Side-chain requirements of a minibinder against a UBC core domain-containing protein

A nonpolar patch bordered by charged residues poses two chemical problems for a binder, which must cover the hydrocarbon and also accommodate polar groups that are costly to separate from water. The site examined here, on a UBC core domain-containing protein from Pseudomonadota, was of this kind. Its helices presented leucine, methionine and phenylalanine among lysines and acidic residues, with largely polar loops nearby.

The target sequence was: MTWTVTQQQRLALEHQILQNEGFAQFGVYHYATYDTYNASGTATTSSGRSYQLFCTIPPGYPTERPSLYITDPKPLLNYHGAVISGLGVSHAMHTLEPHSAGWVQICHWRADRWHAGIVLQKVFLKAMLWLEAYEQHLATGRDLADFVRTMQEAA

The starting design was a helical minibinder of 66 residues: MTMQQEILRTFVELAEQSDTASLENRKEILREVRSRMKGKFPADDIDDFLNDLGRDFFGVSISDID

Backbone model:
């Protein structure tokens, strides 16, 4: 697979946008061995808890929607102590099919709402929203689904 | 706690207590977040971040919430 010059220029710009727009601890990285791109960083919520976020960049980016994972903590548990990745696709937790490594996949932008004008900074902003809502779920037992889905549809 | 962390926490707390299908409730949430952050952070920084949240999640520009 070969990344076009336009894709490489876009991904370099994405790195600068992250650095300049509230995600200084995040970056876009090229992995030369497999010729892949990923974006990643440490997200710290208002409670002071930290999560490792990992976003895989598909070959058709930016037209193709990226996938967003939490790689640490692993496992990630719900209010009831159940392993979230073990639930598969979960409307209640607003998650997609987990990575084969057991990483929770966060639903960020719906596939029918994704477009090339959306930058990775906005994907990670939705991740931060999901993490704050997840911590509210841990405190209250309420599901994420209706809250997070309604906000995404309003955008 | 950073400005963004405080704004996001407050935003989520208020949104969980409201019917966010209502445009007026979405505007009220943004107004209340702005009100709570006043005096804690520079006003322009608050407005810039709230405008991002409003447009991205609520379909509302901060200029419309007077």
């Amino acid at each position: 697979m070969t990344w076009t010059v336009t894709q490489q220029q876009r991904l370099a710009l994405e790195h600068q946008i992250l650095q300049n727009e509230g995600f200084a601890q995040f970056g876009v990285y090229h992995y030369a061995t497999y010729d892949t791109y990923n974006a990643s960083g440490t997200a710290t919520t208002s409670s002071g808890r930290s999560y490792q976020l990992f976003c895989t960049i598909p070959p058709g980016y930016p037209t193709e929607r990226p996938s967003l994972y939490i790689t640490d903590p692993k496992p990630l548990l719900n209010y009831h102590g159940a392993v979230i990745s073990g639930l598969g696709v979960s409307h209640a937790m607003h998650t997609l099919e987990p990575h084969s490594a057991g990483w929770v996949q966060i639903c960020h932008w719906r596939a029918d709402r994704w477009h090339a004008g959306i930058v990775l900074q906005k994907v990670f902003l939705k991740a931060m929203l999901w993490l704050e809502a997840y911590e509210q779920h841990l405190a209250t037992g309420r599901d994420l689904a209706d809250f997070v889905r309604t906000m995404q549809e309003a955008a | 706690m950073t400005m963004q962390q405080e704004i996001l926490r407050t935003f989520v707390e208020l949104a969980e207590q409201s019917d966010t299908a209502s445009l007026e409730n979405r505007k009220e949430i943004l107004r209340e977040v702005r009100s709570r952050m006043k005096g804690k952070f520079p006003a322009d920084d608050i407005d810039d971040f709230l405008n991002d949240l409003g447009r991205d999640f609520f379909g509302v520009s901060i200029s419309d919430i007077d």

All structures and binding outcomes described here were computed, and none was measured in an assay. Each variant carried one substitution in the template, meaning the best design up to that point.

Predicted binding by the E16->G variant far surpassed that of the starting design. In the binder's first helix, E16 had rested against target Q136 and F147 and formed a salt bridge with R142. Glycine gave up these contacts and hydrogen-bonded to R142 through its backbone, while binder L8 reached target L129 and binder T20 bonded to target T150. Removing the side chain probably let the helix settle closer. This variant became the template.

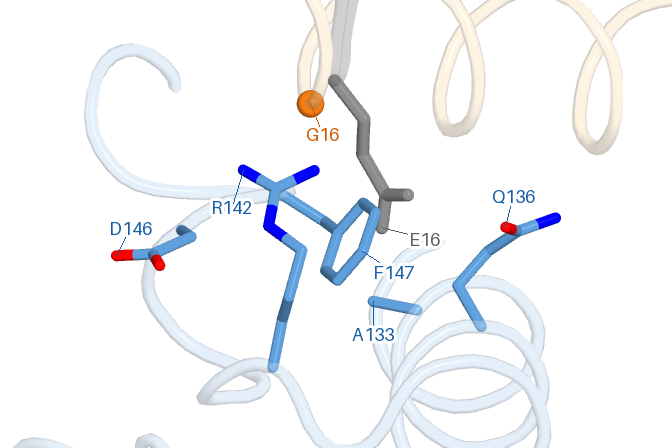
E16->G near target A133, Q136, R142, D146 and F147, with the old side chain in gray, the new residue in orange and target residues in blue. Each close-up shows one of several predicted models, with close polar atoms joined by dashes; only those that persist from model to model count as bonds in the text.

G16->A, compared with the template, was predicted to reduce affinity sharply. Alanine kept the backbone bond to target R142 and added contact with F147, but the bond between binder T20 and target T150 disappeared. Even a methyl group appeared to interfere with the seating of the helix, and glycine was retained.

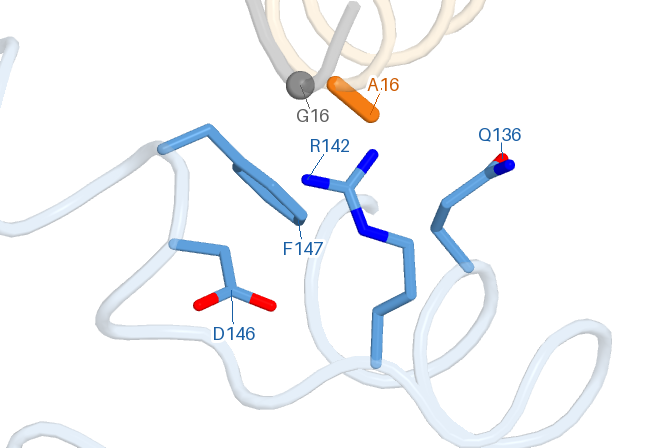
G16->A beside target Q136, R142, D146 and F147.

Relative to the template, A15->S strengthened the modelled association. Alanine and serine at this first-helix position both only grazed target D146 and F147. Elsewhere, binder V12 gained target Q136, while binder L8, F11 and T20 lost their respective contacts with target L129, M151 and T150. A small hydroxyl may suit this partly polar margin, although the contacts offered no clear explanation. S15 was carried forward.

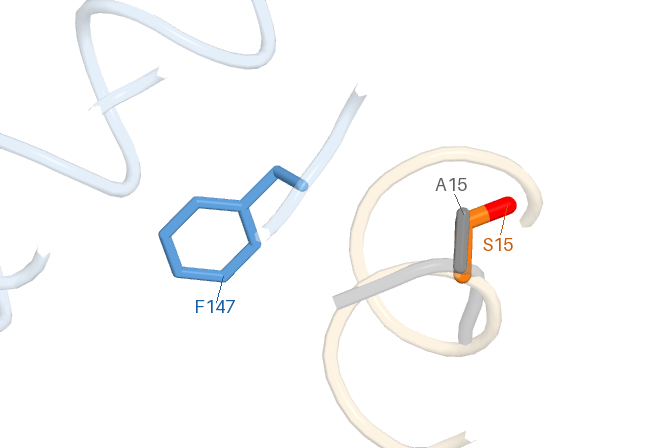
A15->S beside target F147.

Computed binding by the S15->W variant fell far behind that of the template. The indole reached target T150, whereas serine had scarcely met the target, but binder V12 lost target Q136. So large a ring may have displaced the helix at a cost that its own contact could not repay. Serine stayed.

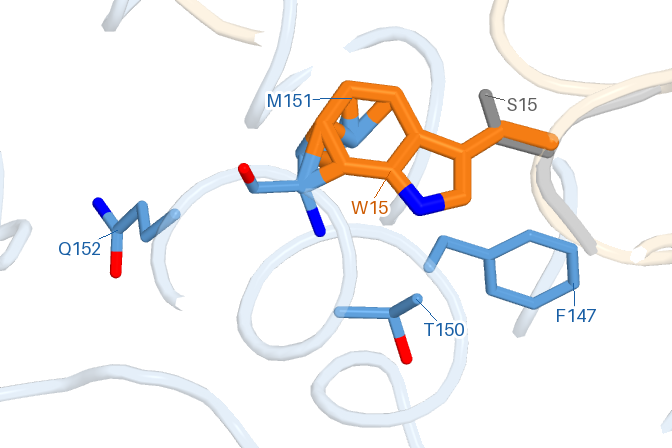
S15->W with target F147, T150, M151 and Q152.

G16->A, now compared with the template containing S15, was again predicted to reduce affinity greatly. As before, alanine touched target F147 and preserved the backbone bond to R142, and this time binder L8 regained target L129. The penalty in both backgrounds, despite added packing, supported the inference that this position had little room for a side chain. G16 was kept.

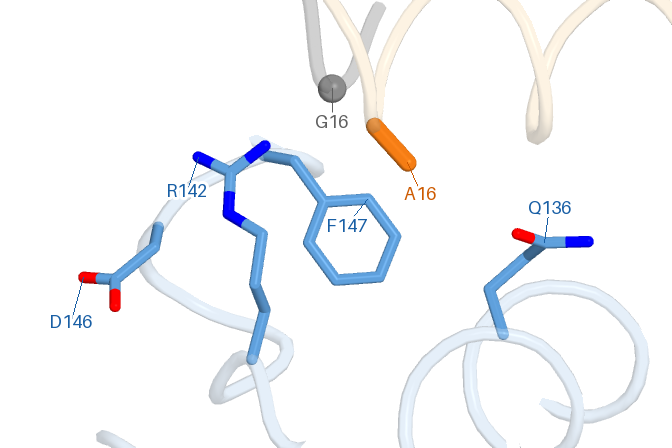
G16->A with target Q136, R142, D146 and F147.

Relative to the template, Q5->A weakened the predicted association. Near the start of the first helix, glutamine had hydrogen-bonded to the backbone of target T44 and T45 and lain against T45 and S46. Alanine kept only the S46 contact. The amide probably mattered because it satisfied backbone groups on the target strand, and a new contact between binder F58 and target T150 did not compensate. Q5 remained.

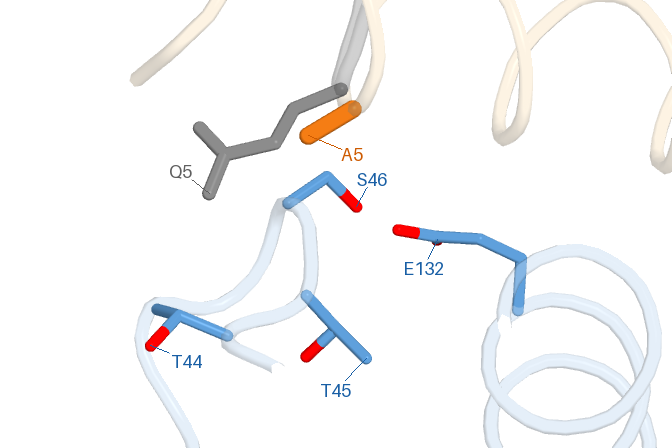
Q5->A near target T44, T45, S46 and E132.

Predicted binding by the D56->E variant surpassed that of the template. In the third helix, aspartate had formed a salt bridge with target K122 but also lain near the like-charged E153. Glutamate lost the salt bridge, packed against K122 and L125, and made a backbone-to-backbone hydrogen bond with E153. Binder L8 recovered target L129, and binder F57 exchanged target L125 for V148. The extra methylene plausibly improved packing and eased the repulsion. E56 entered the template.

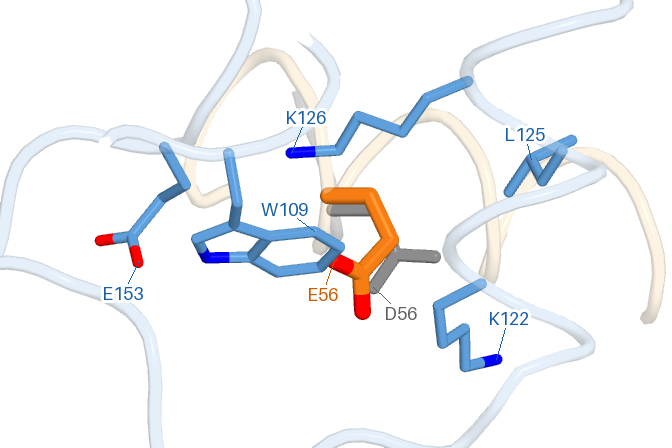
D56->E among target W109, K122, L125, K126 and E153.

F57->V, compared with the template, was predicted to enhance affinity. The third-helix phenylalanine had touched target K126, L129 and V148. Valine retained K126 and L129, and its backbone bonded to that of target E153. Binder A21 and R26 gained target R149 and E153, respectively, and the backbone of binder E56 bonded to target K126, although binder V12 lost target L129 and binder L53 lost target L125. The smaller side chain may have let the target's C-terminal loop lie more favorably against the binder. V57 was adopted.

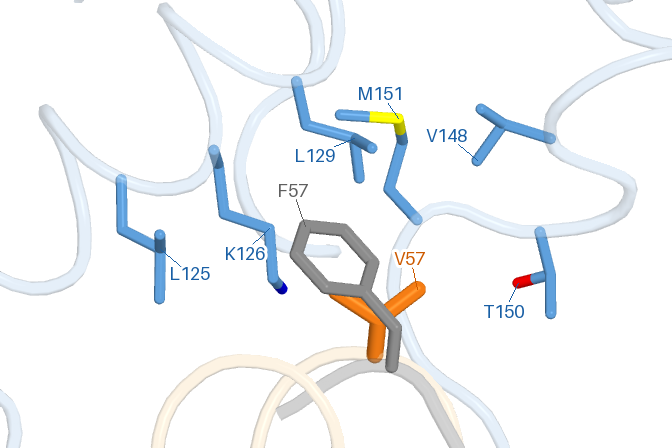
F57->V among target L125, K126, L129, V148, T150 and M151.

Relative to the template, E56->R greatly weakened the modelled association. Glutamate by now lay against target W109, K122 and L125. Arginine left W109 and reached target A155, bonding to its backbone, but placed a positive charge beside K122. Binder A21, R26 and V57 also lost their respective contacts with target R149, E153 and K126. Repulsion from the lysine was a likely cause, and E56 was retained.

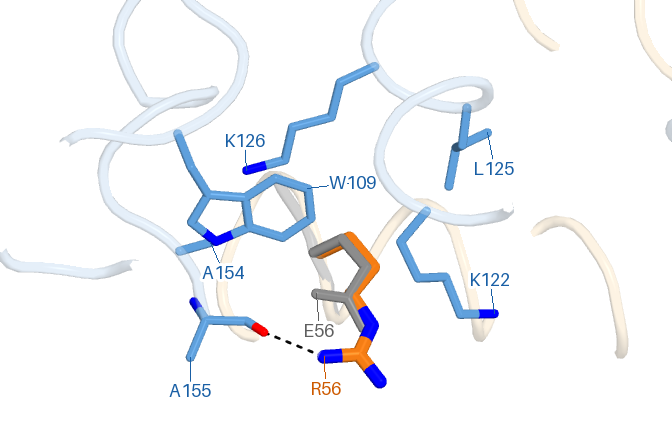
E56->R among target W109, K122, L125, K126, A154 and A155.

Predicted binding by the R26->I variant trailed that of the template by a wide margin. From the second helix, arginine had lain against target E153, whereas isoleucine met T150. New contacts formed through binder E13, S18 and A21, but binder E56 lost target L125 and its bond to K126, and binder V57 lost target L129. A long cationic side chain seemed better suited to the acidic loop residue, and may have helped to position the third helix. R26 stayed.

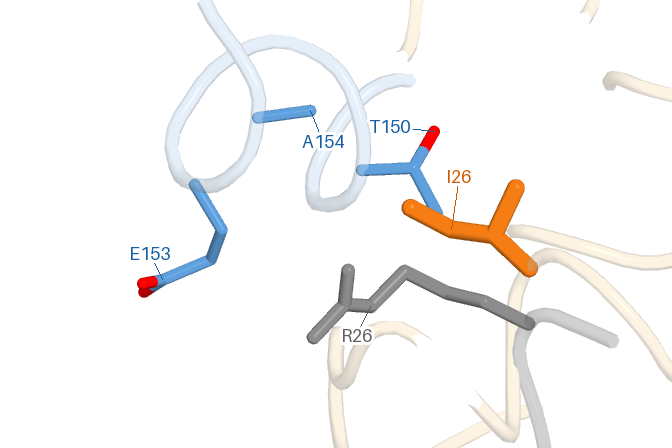
R26->I near target T150, E153 and A154.

T20->E, compared with the template, was expected to reduce affinity. Threonine, in the loop after the first helix, had only brushed target R149 and E153. Glutamate hydrogen-bonded to target T150, including its backbone, and binder S18 and V57 gained backbone bonds to the same loop. However, binder A21, R26 and V57 lost their packing against target R149, E153 and K126, respectively. The added bonds may have held the target loop in a poorer arrangement, and threonine was kept.

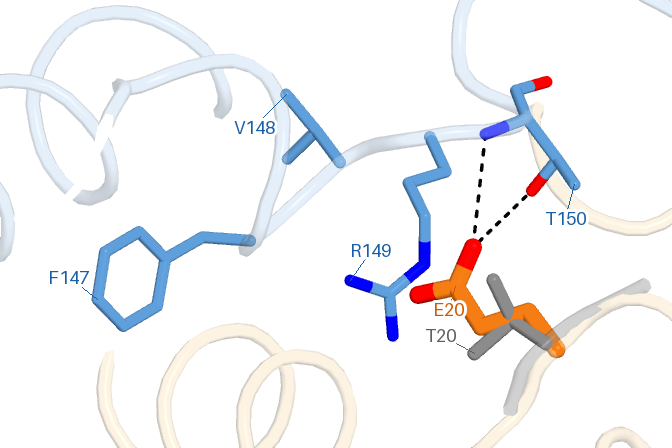
T20->E beside target F147, V148, R149 and T150.

Relative to the template, V33->I left the predicted association essentially unaltered. Neither side chain at this second-helix position made lasting contact with the target, consistent with a conservative change away from the interface. The substitution was not carried forward.

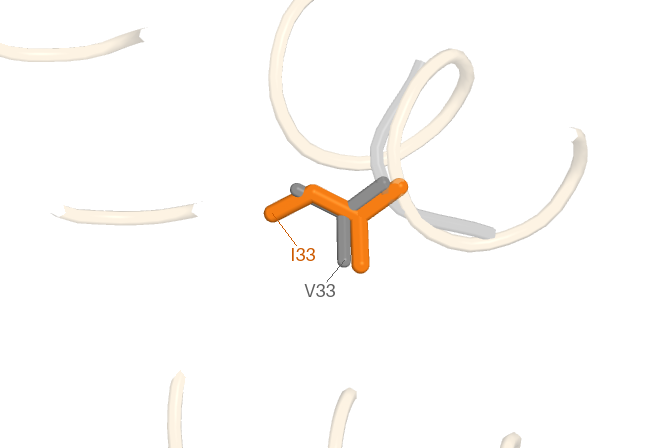
V33->I, with no target residue near enough to be drawn.

Computed binding by the G16->Q variant fell far short of that of the template. Glutamine touched target Q136 but forfeited the backbone bond to R142. Binder T20 and V57 gained target T150 and M151, respectively, while binder A21 and R26 lost their loop contacts and binder E56 lost its bond to target K126. Glutamate, alanine and glutamine had all fared much worse than glycine, which implicated bulk more than charge. G16 remained.

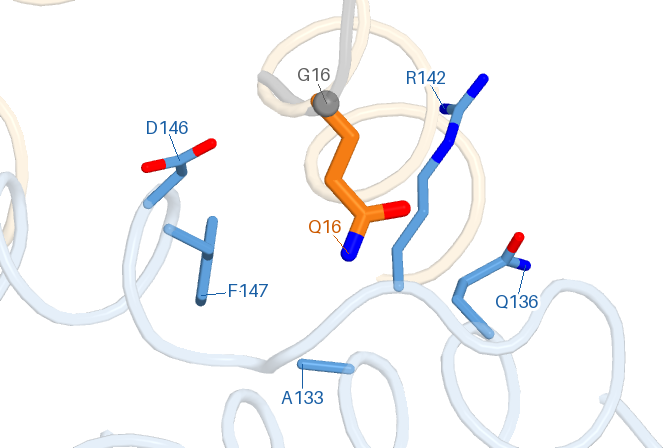
G16->Q near target A133, Q136, R142, D146 and F147.

L8->V, compared with the template, was predicted to lower affinity. The first-helix leucine had covered target M128 and L129, whereas valine touched L129 and the charged E132. Neighboring contacts shifted in both directions, with binder V12 gaining target L129 but losing Q136, and binder Q5 losing its bond to target T45. The shorter, branched side chain probably covered the nonpolar patch less well, and leucine was retained.

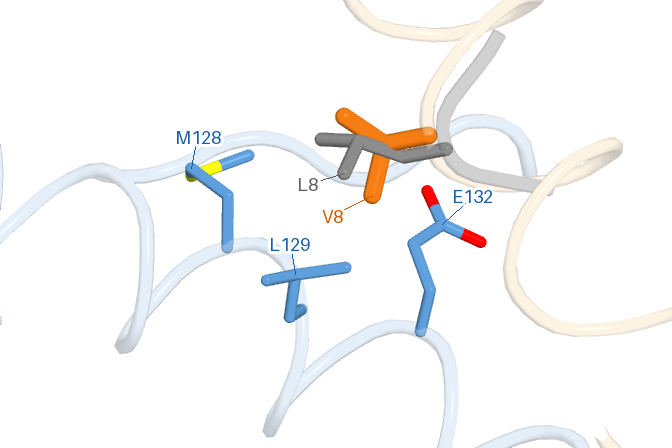
L8->V against target M128, L129 and E132.

Relative to the template, R9->M severely weakened the computed association. Both side chains lay against target S46 from the first helix, so the local contact did not explain the result. Binder V12, A21 and R26 lost target Q136, R149 and E153, respectively, while binder L53 gained target L129. Loss of a positive charge near target E132 may have contributed, although no salt bridge had been modelled there. R9 stayed.

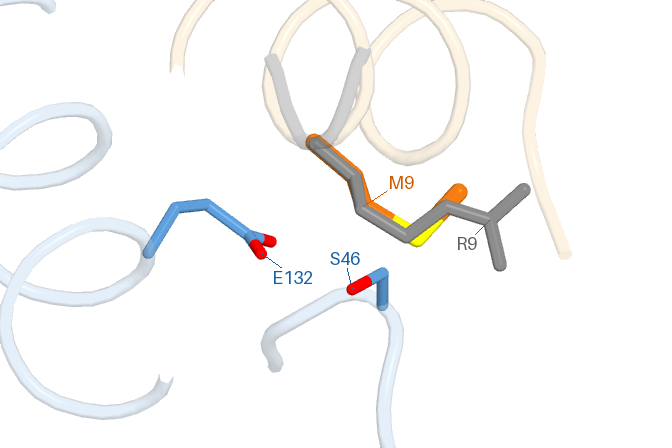
R9->M near target S46 and E132.

Predicted binding by the A21->R variant resembled that of the template. Arginine in this binder loop preserved alanine's contact with target R149, despite bringing like charges together. Flexibility and exposure to water may have softened the repulsion. Alanine was kept.

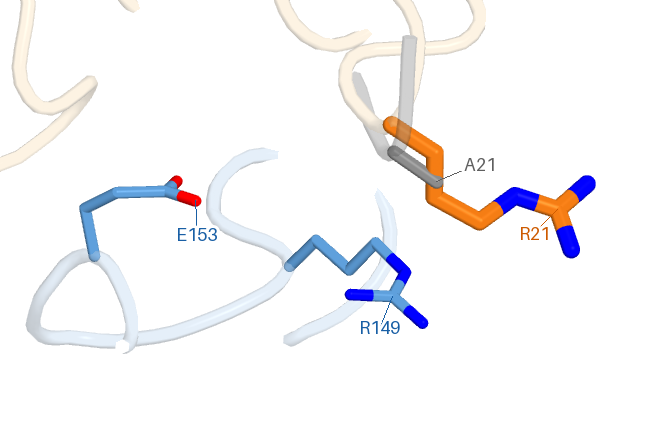
A21->R beside target R149 and E153.

E56->Y, compared with the template, was predicted to leave affinity about the same. Tyrosine maintained the packing against target W109 and K122 and the backbone bond to K126, but not the L125 contact, and binder R26 and V57 lost their links to target E153. A negative charge thus seemed dispensable at position 56 when a neutral side chain had enough reach. E56 remained in the template.

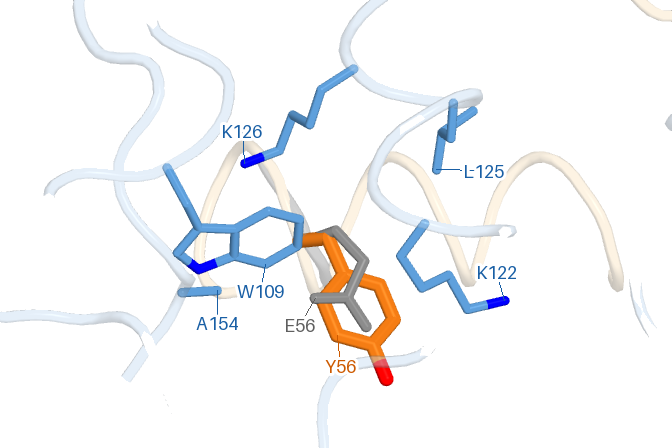
E56->Y among target W109, K122, L125, K126 and A154.

Relative to the template, E13->I did not appreciably alter the modelled association. Glutamate in the first helix had only skimmed target Q136, and isoleucine packed against it with no changes elsewhere. Hydrocarbon laid against this polar residue apparently offered little, and the substitution was not adopted.

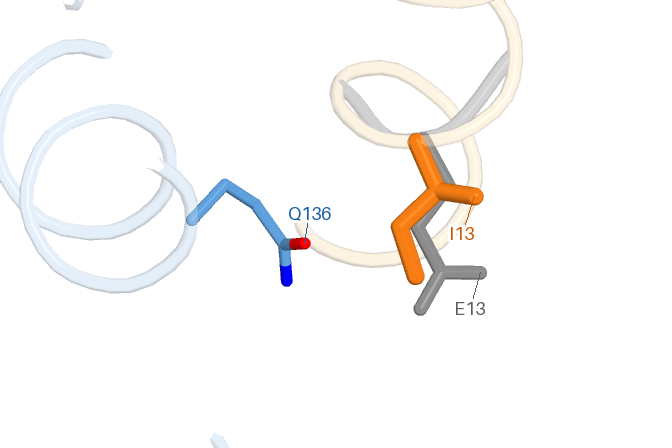
E13->I beside target Q136.

The best design overall combined A15->S, E16->G, D56->E and F57->V. It was predicted to bind far better than the starting design, and its interface was modelled with confidence.

Its sequence was: MTMQQEILRTFVELSGQSDTASLENRKEILREVRSRMKGKFPADDIDDFLNDLGREVFGVSISDID

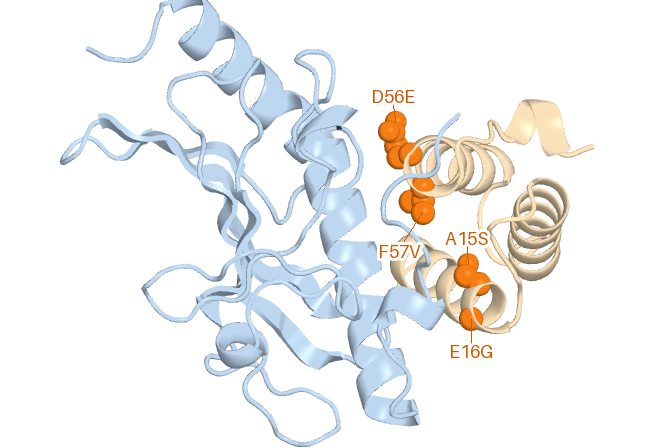
The whole final complex, with the target in pale blue, the binder in pale orange and the side chains that differ from the start as orange spheres.

Taken together, the predictions favored an interface carried by the binder's first and third helices. Nonpolar binder residues L8, F11, V12, F49 and V57 covered the patch around target L125, M128, L129 and F147, with leucine preferred to valine at position 8 and valine to phenylalanine at 57. Around this center, the models favored binder Q5 for bonding to the target strand, and arginine at binder positions 9 and 26. Binder D52 supplied a salt bridge to target K122, although, like F11, V12 and F49, it was never varied. Binder position 56 was best served by a long acidic or neutral side chain, glutamate or tyrosine, able to lie along target W109 and K122. Near target R142 and F147, the preference was for small binder residues, serine at 15 and especially glycine at 16.

The changes to avoid in the binder, according to the predictions, were a side chain at 16, a bulky ring at 15, positive charge at 56, shortening of Q5 or L8, and nonpolar replacement of R9 or R26. Glutamate at 20 was also disfavored despite its added hydrogen bonds, whereas positions 13, 21 and 33 tolerated the substitutions tried.